Biochemist: The target is a DUF6504 domain-containing protein from a Bacillota bacterium.

Target sequence: MSKRYQEPIELKLSGNRKPEAFVWRGRNYKIKDVIRHWTVNGDWWQKESRRLHAIVTAKRWSEYGQYEIVYEAKRRQWYLYRVYD

Starting antibody Fv: VH: EVQLQESGPSLVKPSQTLSLTCSVTGDFFSRILLSWIRKFPGNKLEYMGYILFDGSTDYHPSLKSRISITRDTSKNQHYLQLSSVTTEDTATYYCANLSLFYWGEGTLVTVSA VL: DIVLTQSPATLSVTPGDSVSLSCRASQSVGRYLHWYQQKSHESPRLLIKYASTRASGIPSRFSGSGSGTDFTLSINSVETEDFGMYFCQQQYDEPVTFGGGTKLEIK

Computed backbone of the complex, before any changes:
């Protein structure tokens, strides 16, 4: 079961330039693993932008879960797209 | 931290092709989208175009016939080519990641005979 | 293309003055409006992202406001290090565009 979102997040990179955390609703979620990522092409007739989806595992205090984050090229912006569980 | 560094010739003759390299540090997520921007004498900034994580490009319409943005992912390098330059292409050229708001130091390219 | 019109083109002020810089978009850009500072011989430095969010390391005397078409960058009590060029930038729609800039100079 998953809950869908479309809320902006800030993706933080570590000093070795790997995903370290994302900030959602002012709260920091430390990324443990990037499980997978894939691209979704936008429909040209609807002026949709290309998107990069990634599923990460992340932890905040005692919370641990899987999150789907999406980069939208047009906005140059990461979004929280889905929370799994 | 992500670092971007432009390199290439500082002087180009009219009608030639301007060629610049941007060296990018970081993994895949730090290189998702790379843009080229130039600043003309008189401090006007012009967005030129980008290359995206899947290799696709988008160019400013005014440059579309003359511009090529490419990359070599094995070298972490991105390239700008601007053909048929004139003195009006004299500018400081920047590569930038406008998602993370990182800019290179810029390189001045002068087009003159 | 979305045109960003910055005004005034030049502000001459004394250190300690408070100023407001205007950026007006030709159509709504929502909050996808960023402000940069650029000093001579330097790369643009992000000040404000998404209309009102101060970038990391930017002093609190800088603030941004607005949405849609009218945006303001405010500098409370200008310091000598603040003189230079200021640009707004939108990334609501392609192509990305920049304003013509405001030069902040010492009176």

All structures and binding effects here are computed and would need confirming by experiment.

The first candidate makes H:p.Leu100His and L:p.Glu94Ser, numbering each chain sequentially, with H: for heavy, L: for light and target residues unprefixed. What happens?

Structural biologist: H:Leu100 rests against Leu13, and L:Glu94 forms a salt bridge with Arg76. Computed binding goes up, making this the parent sequence. The bridge disappears, but the histidine packs against Leu11 and Leu13 and hydrogen-bonds to Trp78 and the Leu11 backbone, which may more than compensate.

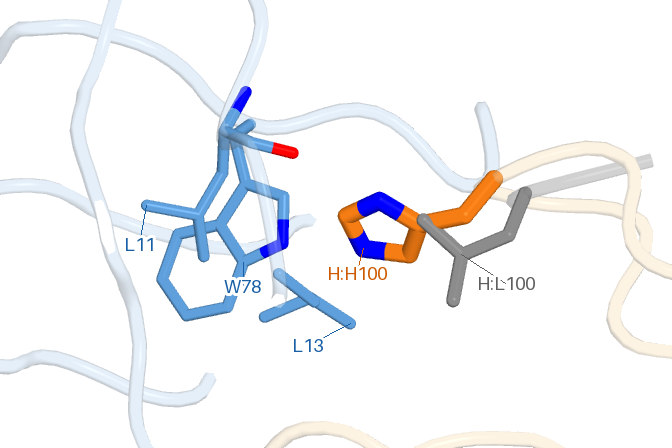
H:p.Leu100His beside Leu11, Leu13 and Trp78, with the old side chain gray, the new orange and target residues blue. The close-ups each come from a single predicted structure, whose polar contacts are dashed; a bond that most other predictions lack is treated as absent in the text.

Biochemist: What about H:p.Phe29Tyr, H:p.Asp54Gln and L:p.Ser94Tyr?

Structural biologist: H:Phe29 sits among Pro19, Val34, His37, Ala54 and Trp78, H:Asp54 pairs with Arg50, and L:Ser94 grazes Glu48. Computed binding drops sharply, and no reliable pose emerges. Burying a hydroxyl in that largely hydrophobic pocket could be costly.

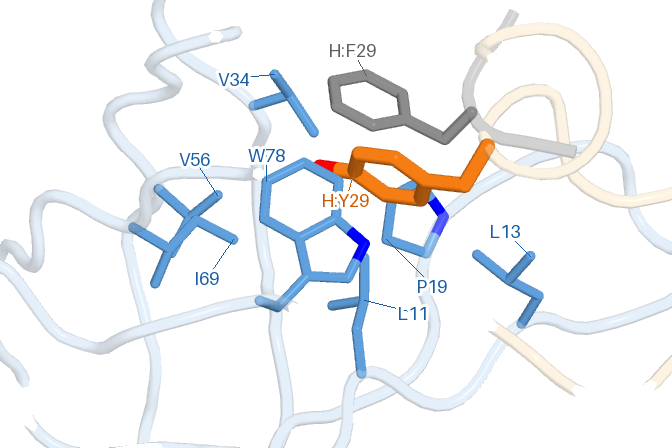
H:p.Phe29Tyr overlaid on the parent pose near Pro19, Val34 and Trp78.

Biochemist: And H:p.Asp27Tyr, H:p.Phe53Leu and L:p.Tyr92Asp?

Structural biologist: H:Asp27 touches Arg17 and Lys18, H:Phe53 spans Thr39, Arg50, Arg51, Leu52 and Tyr71, and L:Tyr92 holds Arg75 through packing and a backbone hydrogen bond. This candidate is far inferior by the score. Its placement is uncertain, but losing two aromatic surfaces may matter.

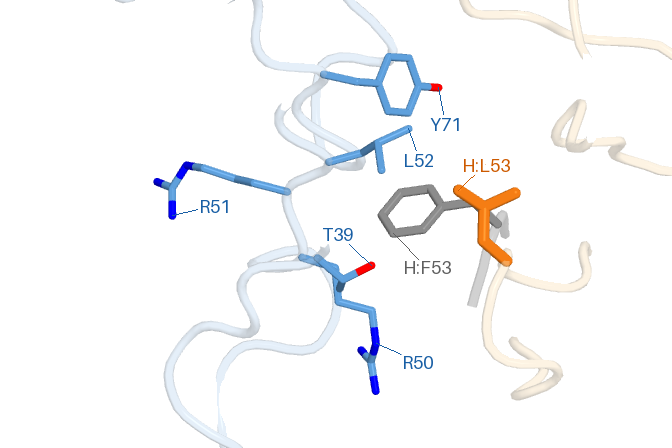
H:p.Phe53Leu overlaid on the parent pose near Thr39, Arg50, Leu52 and Tyr71.

Biochemist: How do H:p.Leu98Asn, L:p.Tyr92Phe and L:p.Ser94Leu fare?

Structural biologist: H:Leu98 brushes Arg76, L:Tyr92 lies against Arg75, and L:Ser94 scarcely reaches Glu48. The set is predicted to weaken binding greatly. With no dependable pose, the contacts don't explain why.

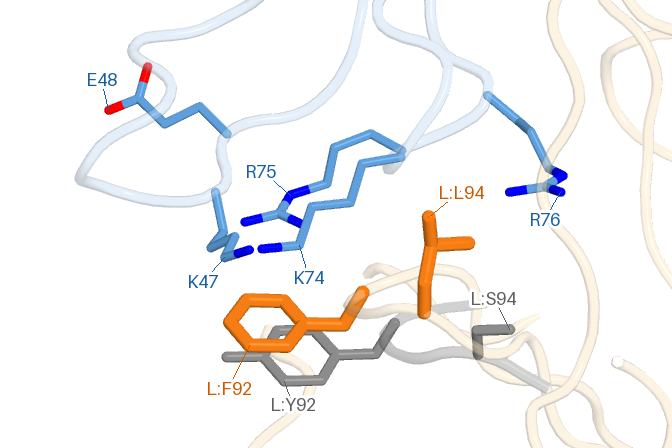
L:p.Tyr92Phe and L:p.Ser94Leu with Glu48, Arg75 and Arg76.

Biochemist: What of H:p.Ser30Thr, H:p.Leu33Tyr and H:p.Tyr50Arg?

Structural biologist: H:Ser30 skims Leu13, while H:Leu33 and H:Tyr50 flank Arg76, the tyrosine also hydrogen-bonding to Glu48. These substitutions are expected to hurt badly. The geometry is unresolved, though an arginine beside Arg76 could repel it.

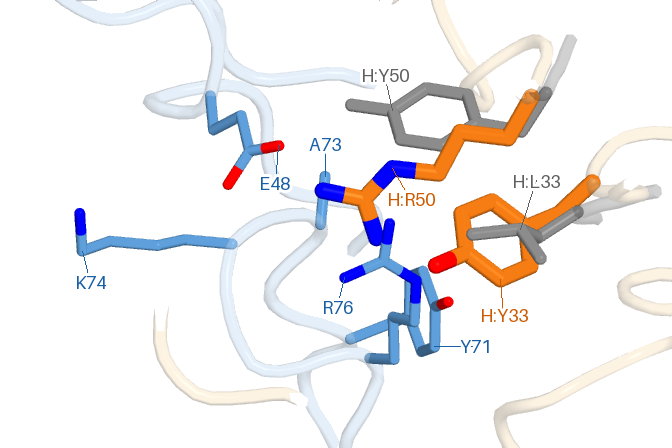
H:p.Tyr50Arg and H:p.Leu33Tyr overlaid on the parent pose near Glu48 and Arg76.

Biochemist: And H:p.Leu33Phe, H:p.Asp58Glu and L:p.Asp93Val?

Structural biologist: H:Leu33 touches Arg76, H:Asp58 pairs with Lys47 near the like-charged Glu48, and L:Asp93 pairs with Lys74. This candidate is superior by the score and becomes the parent sequence. Both lysine bridges go, as does the bond from H:Tyr50 to Glu48. However, H:Phe33 keeps the Arg76 contact, and the longer H:Glu58, still near Glu48, bridges to Arg76, a plausible source of the gain.

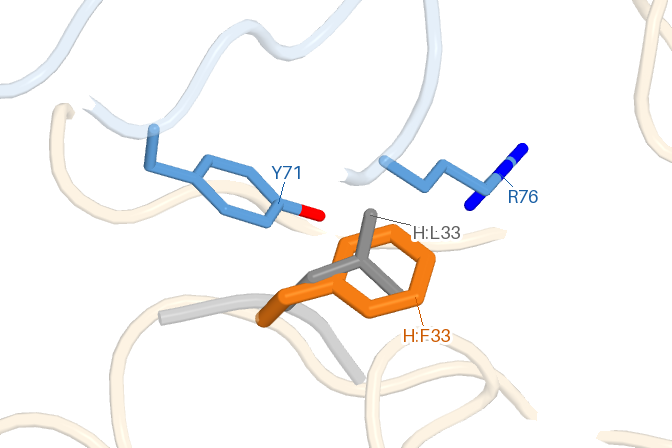
H:p.Leu33Phe beside Tyr71 and Arg76.

Biochemist: What follows from H:p.Phe33Glu, H:p.Tyr50Trp and L:p.Val93Asp?

Structural biologist: Both old rings lean on Arg76, while L:Val93 has no lasting contact. The combination is predicted to strengthen binding and becomes the parent sequence. H:Glu33 forms a salt bridge with Arg76, H:Trp50 covers Ala73 and Arg76, and L:Asp93 only grazes Lys74 and Arg75. Arg76 also gains a hydrogen bond from H:Ser35 and packing from H:Leu98. Enclosing this arginine while balancing its charge probably helps.

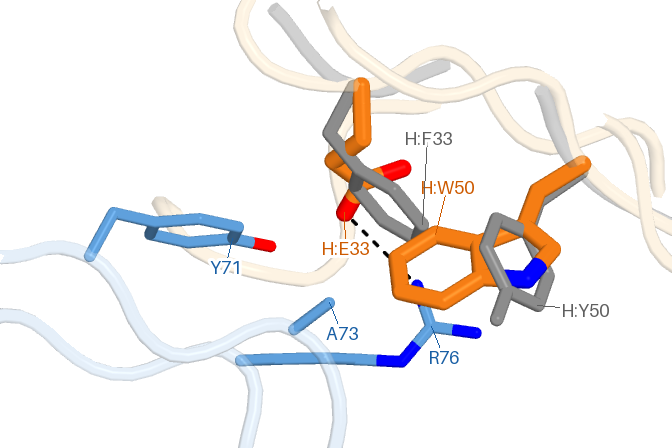
H:p.Tyr50Trp and H:p.Phe33Glu with Tyr71, Ala73 and Arg76.

Biochemist: How about H:p.Ile32Val, H:p.Trp50Tyr and H:p.His100Leu?

Structural biologist: H:Ile32 contacts Leu52, Tyr71 and Trp78, H:Trp50 covers Ala73 and Arg76, and H:His100 bonds to Leu11 and Trp78. Computed binding goes down steeply. The smaller valine and tyrosine keep their partners, but leucine cannot make histidine's hydrogen bonds, and H:Phe29 loses Leu52 and Ala54. Lost bonds and altered packing may both contribute.

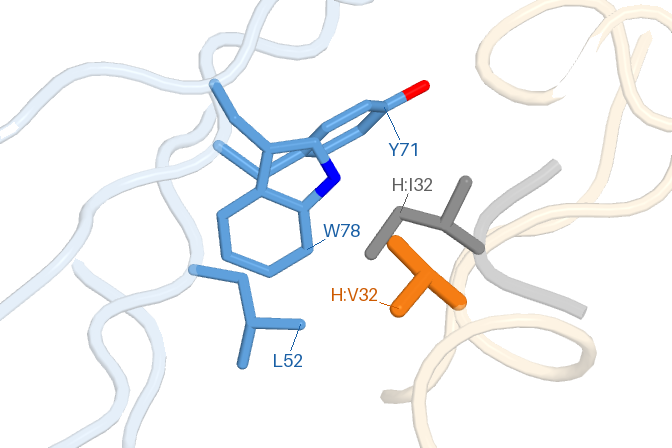
H:p.Ile32Val beside Leu52, Tyr71 and Trp78.

Biochemist: And H:p.Ser35Leu, H:p.Tyr102Ile and L:p.Tyr50Phe?

Structural biologist: H:Ser35 hydrogen-bonds to Arg76, H:Tyr102 meets Leu13, and L:Tyr50 meets Gln77. The candidate is inferior by the score. All three contacts become marginal, and H:Tyr47 also loses a hydrogen bond to Arg76, suggesting that the arginine's polar surroundings matter.

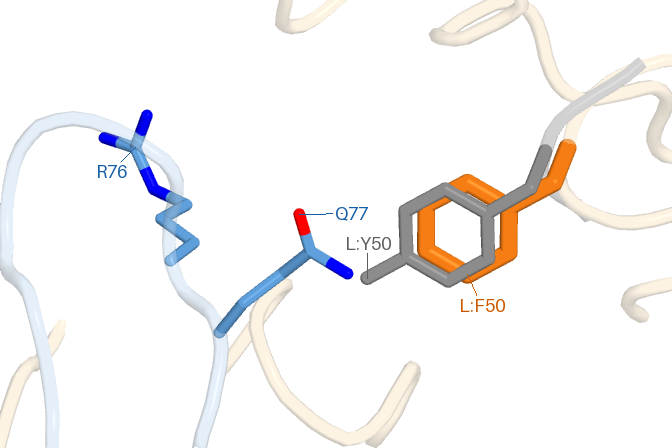
L:p.Tyr50Phe beside Arg76 and Gln77.

Biochemist: What do H:p.Phe28Leu, H:p.Leu52Phe and L:p.Val96Ile do?

Structural biologist: H:Phe28 lies against the target's His37 and Leu52, H:Leu52 touches Ala73, and L:Val96 brushes Arg76. The substitutions are expected to hurt considerably. No trustworthy pose results; perhaps these hydrophobic sites also demand particular shapes.

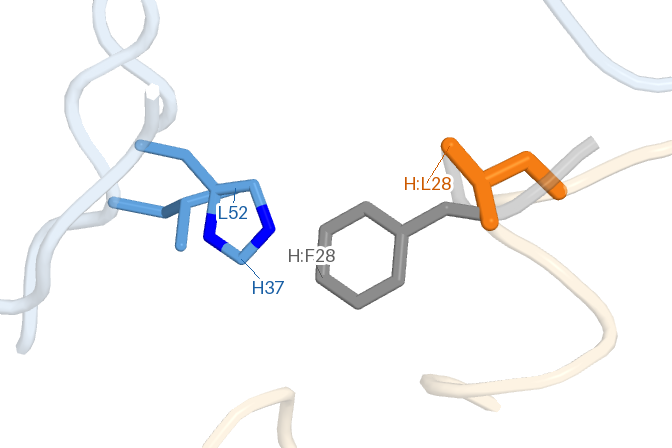
H:p.Phe28Leu overlaid on the parent pose near the target's His37 and Leu52.

Biochemist: And H:p.Gly26Tyr, H:p.Asp27Thr and H:p.Ser99Phe?

Structural biologist: H:Gly26 skims the loop from Ser14 to Asn16. H:Asp27 shares a backbone hydrogen bond with Asn16 and touches Arg17 and Lys18, while H:Ser99 sits against Arg76 and bonds to Tyr71. Computed binding falls a long way. The arrangement is uncertain, but phenylalanine lacks serine's hydroxyl and may not fit its space.

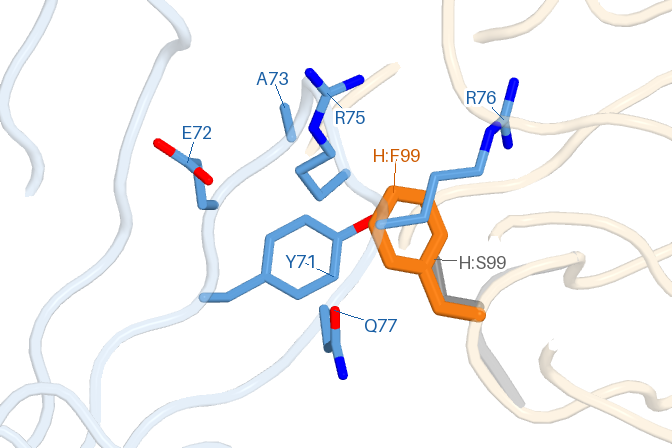
H:p.Ser99Phe overlaid on the parent pose near Tyr71 and Arg76.

Biochemist: What about H:p.Asp54Asn with H:p.Glu58Asp?

Structural biologist: H:Asp54 pairs with Arg50, and H:Glu58 has no persistent contact in the current parent sequence. The pair is predicted to weaken binding. Neutral H:Asn54 hardly reaches Arg50, and H:Asp58 takes over the salt bridge, so the charge's location seems to matter.

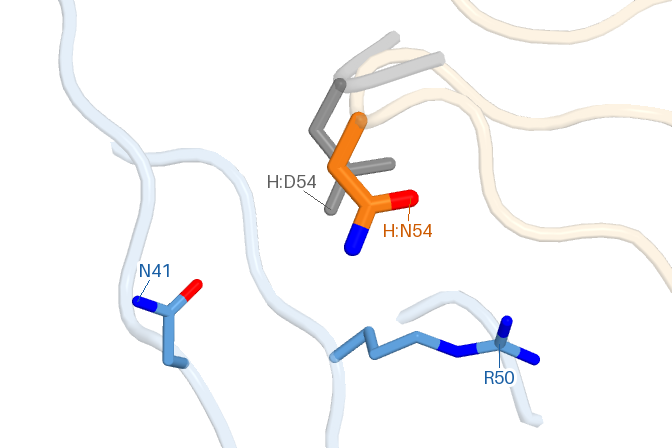
H:p.Asp54Asn beside Asn41 and Arg50.

Biochemist: How do H:p.Gly26Asp, H:p.Phe28Leu and H:p.Leu98Val compare?

Structural biologist: H:Gly26 borders the Ser14 loop, H:Phe28 meets His37 and Leu52, and H:Leu98 meets Arg76. This candidate is far inferior by the score. The aspartate finds no stable partner, and both smaller residues keep theirs. H:Phe29 loses Leu52 and L:Tyr50 loses Gln77, but that hardly explains so large a drop.

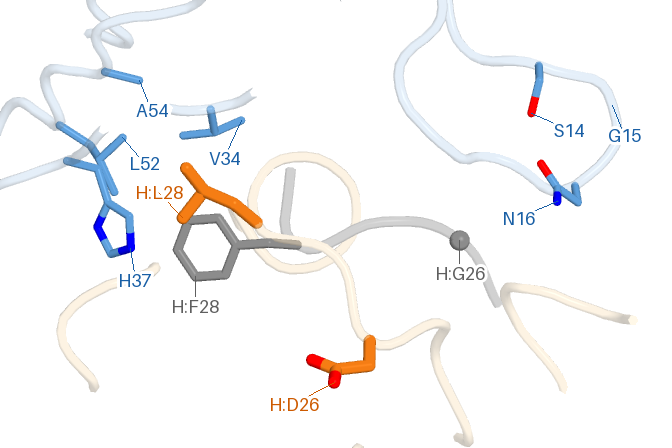
H:p.Phe28Leu and H:p.Gly26Asp with Ser14, Asn16, His37 and Leu52.

Biochemist: And H:p.Asp27Ala, H:p.Ser35Gly and L:p.Tyr32Leu?

Structural biologist: H:Asp27 lies along Asn16, Arg17 and Lys18, H:Ser35 bonds to Arg76, and L:Tyr32 rests on Arg75. Computed binding goes down markedly, leaving no convincing pose. Trimming side chains at three separate sites may remove too much support.

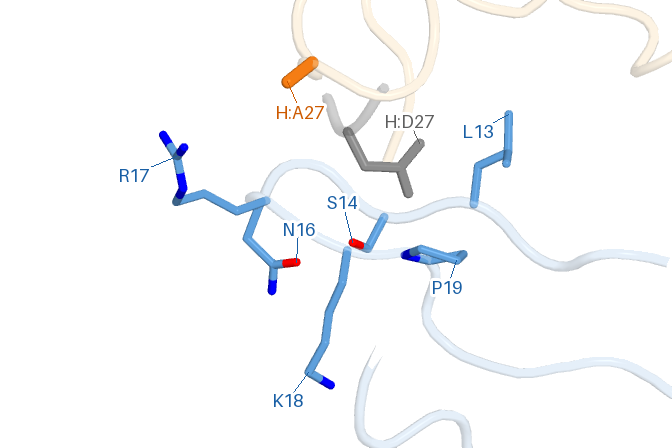
H:p.Asp27Ala overlaid on the parent pose near Asn16, Arg17 and Lys18.

Biochemist: What of H:p.Phe29Ala, L:p.Tyr50Gln and L:p.Asp93Ala?

Structural biologist: H:Phe29 nestles among Pro19, Val34, Leu52, Ala54 and Trp78, L:Tyr50 touches Gln77, and L:Asp93 grazes Lys74 and Arg75. The set is expected to hurt severely. The complex cannot be placed reliably, but alanine would probably leave that pocket underfilled.

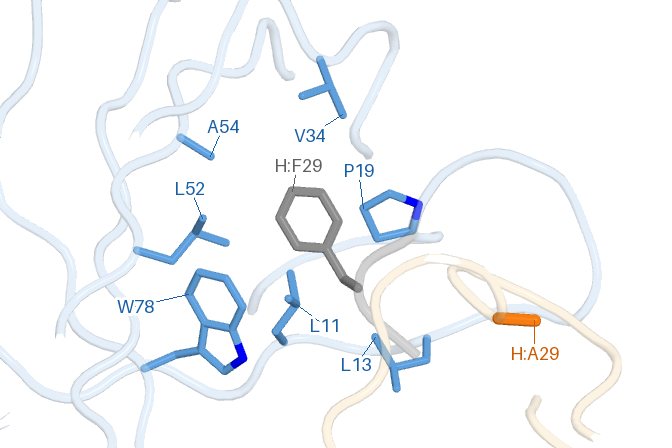
H:p.Phe29Ala overlaid on the parent pose near Pro19, Val34 and Trp78.

Biochemist: And H:p.Gly26Val, L:p.Tyr92Gln and L:p.Val96Thr?

Structural biologist: H:Gly26 skims the Ser14 loop, L:Tyr92 holds Arg75, and L:Val96 brushes Arg76. The substitutions are predicted to weaken binding substantially. H:Val26 makes no consistent contact, L:Thr96 stays peripheral, and L:Gln92 loses the packing and backbone bond to Arg75. That loss may contribute, as may giving up glycine's backbone freedom.

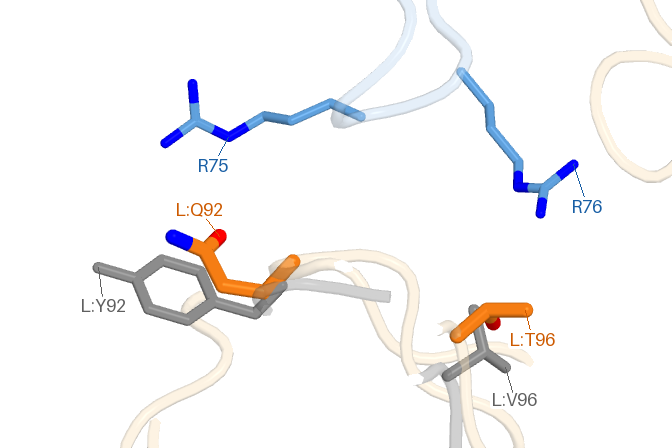
L:p.Tyr92Gln and L:p.Val96Thr with Arg75 and Arg76.

Biochemist: Which design is best overall?

Structural biologist: The seventh candidate, which is far superior to the start by the score. It carries H:p.Leu33Glu, H:p.Tyr50Trp, H:p.Asp58Glu, H:p.Leu100His and L:p.Glu94Ser, and its interface is confidently modelled.

Its sequence: VH: EVQLQESGPSLVKPSQTLSLTCSVTGDFFSRIELSWIRKFPGNKLEYMGWILFDGSTEYHPSLKSRISITRDTSKNQHYLQLSSVTTEDTATYYCANLSHFYWGEGTLVTVSA VL: DIVLTQSPATLSVTPGDSVSLSCRASQSVGRYLHWYQQKSHESPRLLIKYASTRASGIPSRFSGSGSGTDFTLSINSVETEDFGMYFCQQQYDSPVTFGGGTKLEIK

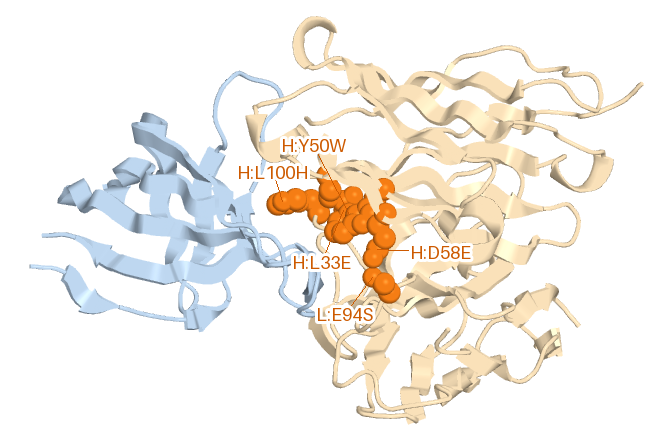
The final complex, target pale blue and binder pale orange, with side chains that differ from the start as orange spheres.

Biochemist: So what does this target want from a binder?

Structural biologist: The predictions favor surrounding Arg76 with an acid at H:Glu33, a broad ring at H:Trp50 and hydroxyls at H:Ser35 and H:Tyr47. They favor hydrophobic H:Phe28, H:Phe29, H:Ile32 and H:Phe53 against the target's strands, and a hydrogen-bonding ring, H:His100, beside Leu11 and Trp78. Acidic H:Asp54 suits Arg50, and light-chain tyrosines suit Arg75 and Gln77.

They disfavor positive charge near Arg76, bulk replacing H:Gly26 or H:Ser99, and shrinking the contacting aromatics. Because the substitutions all come in groups, each preference for a single position remains an inference.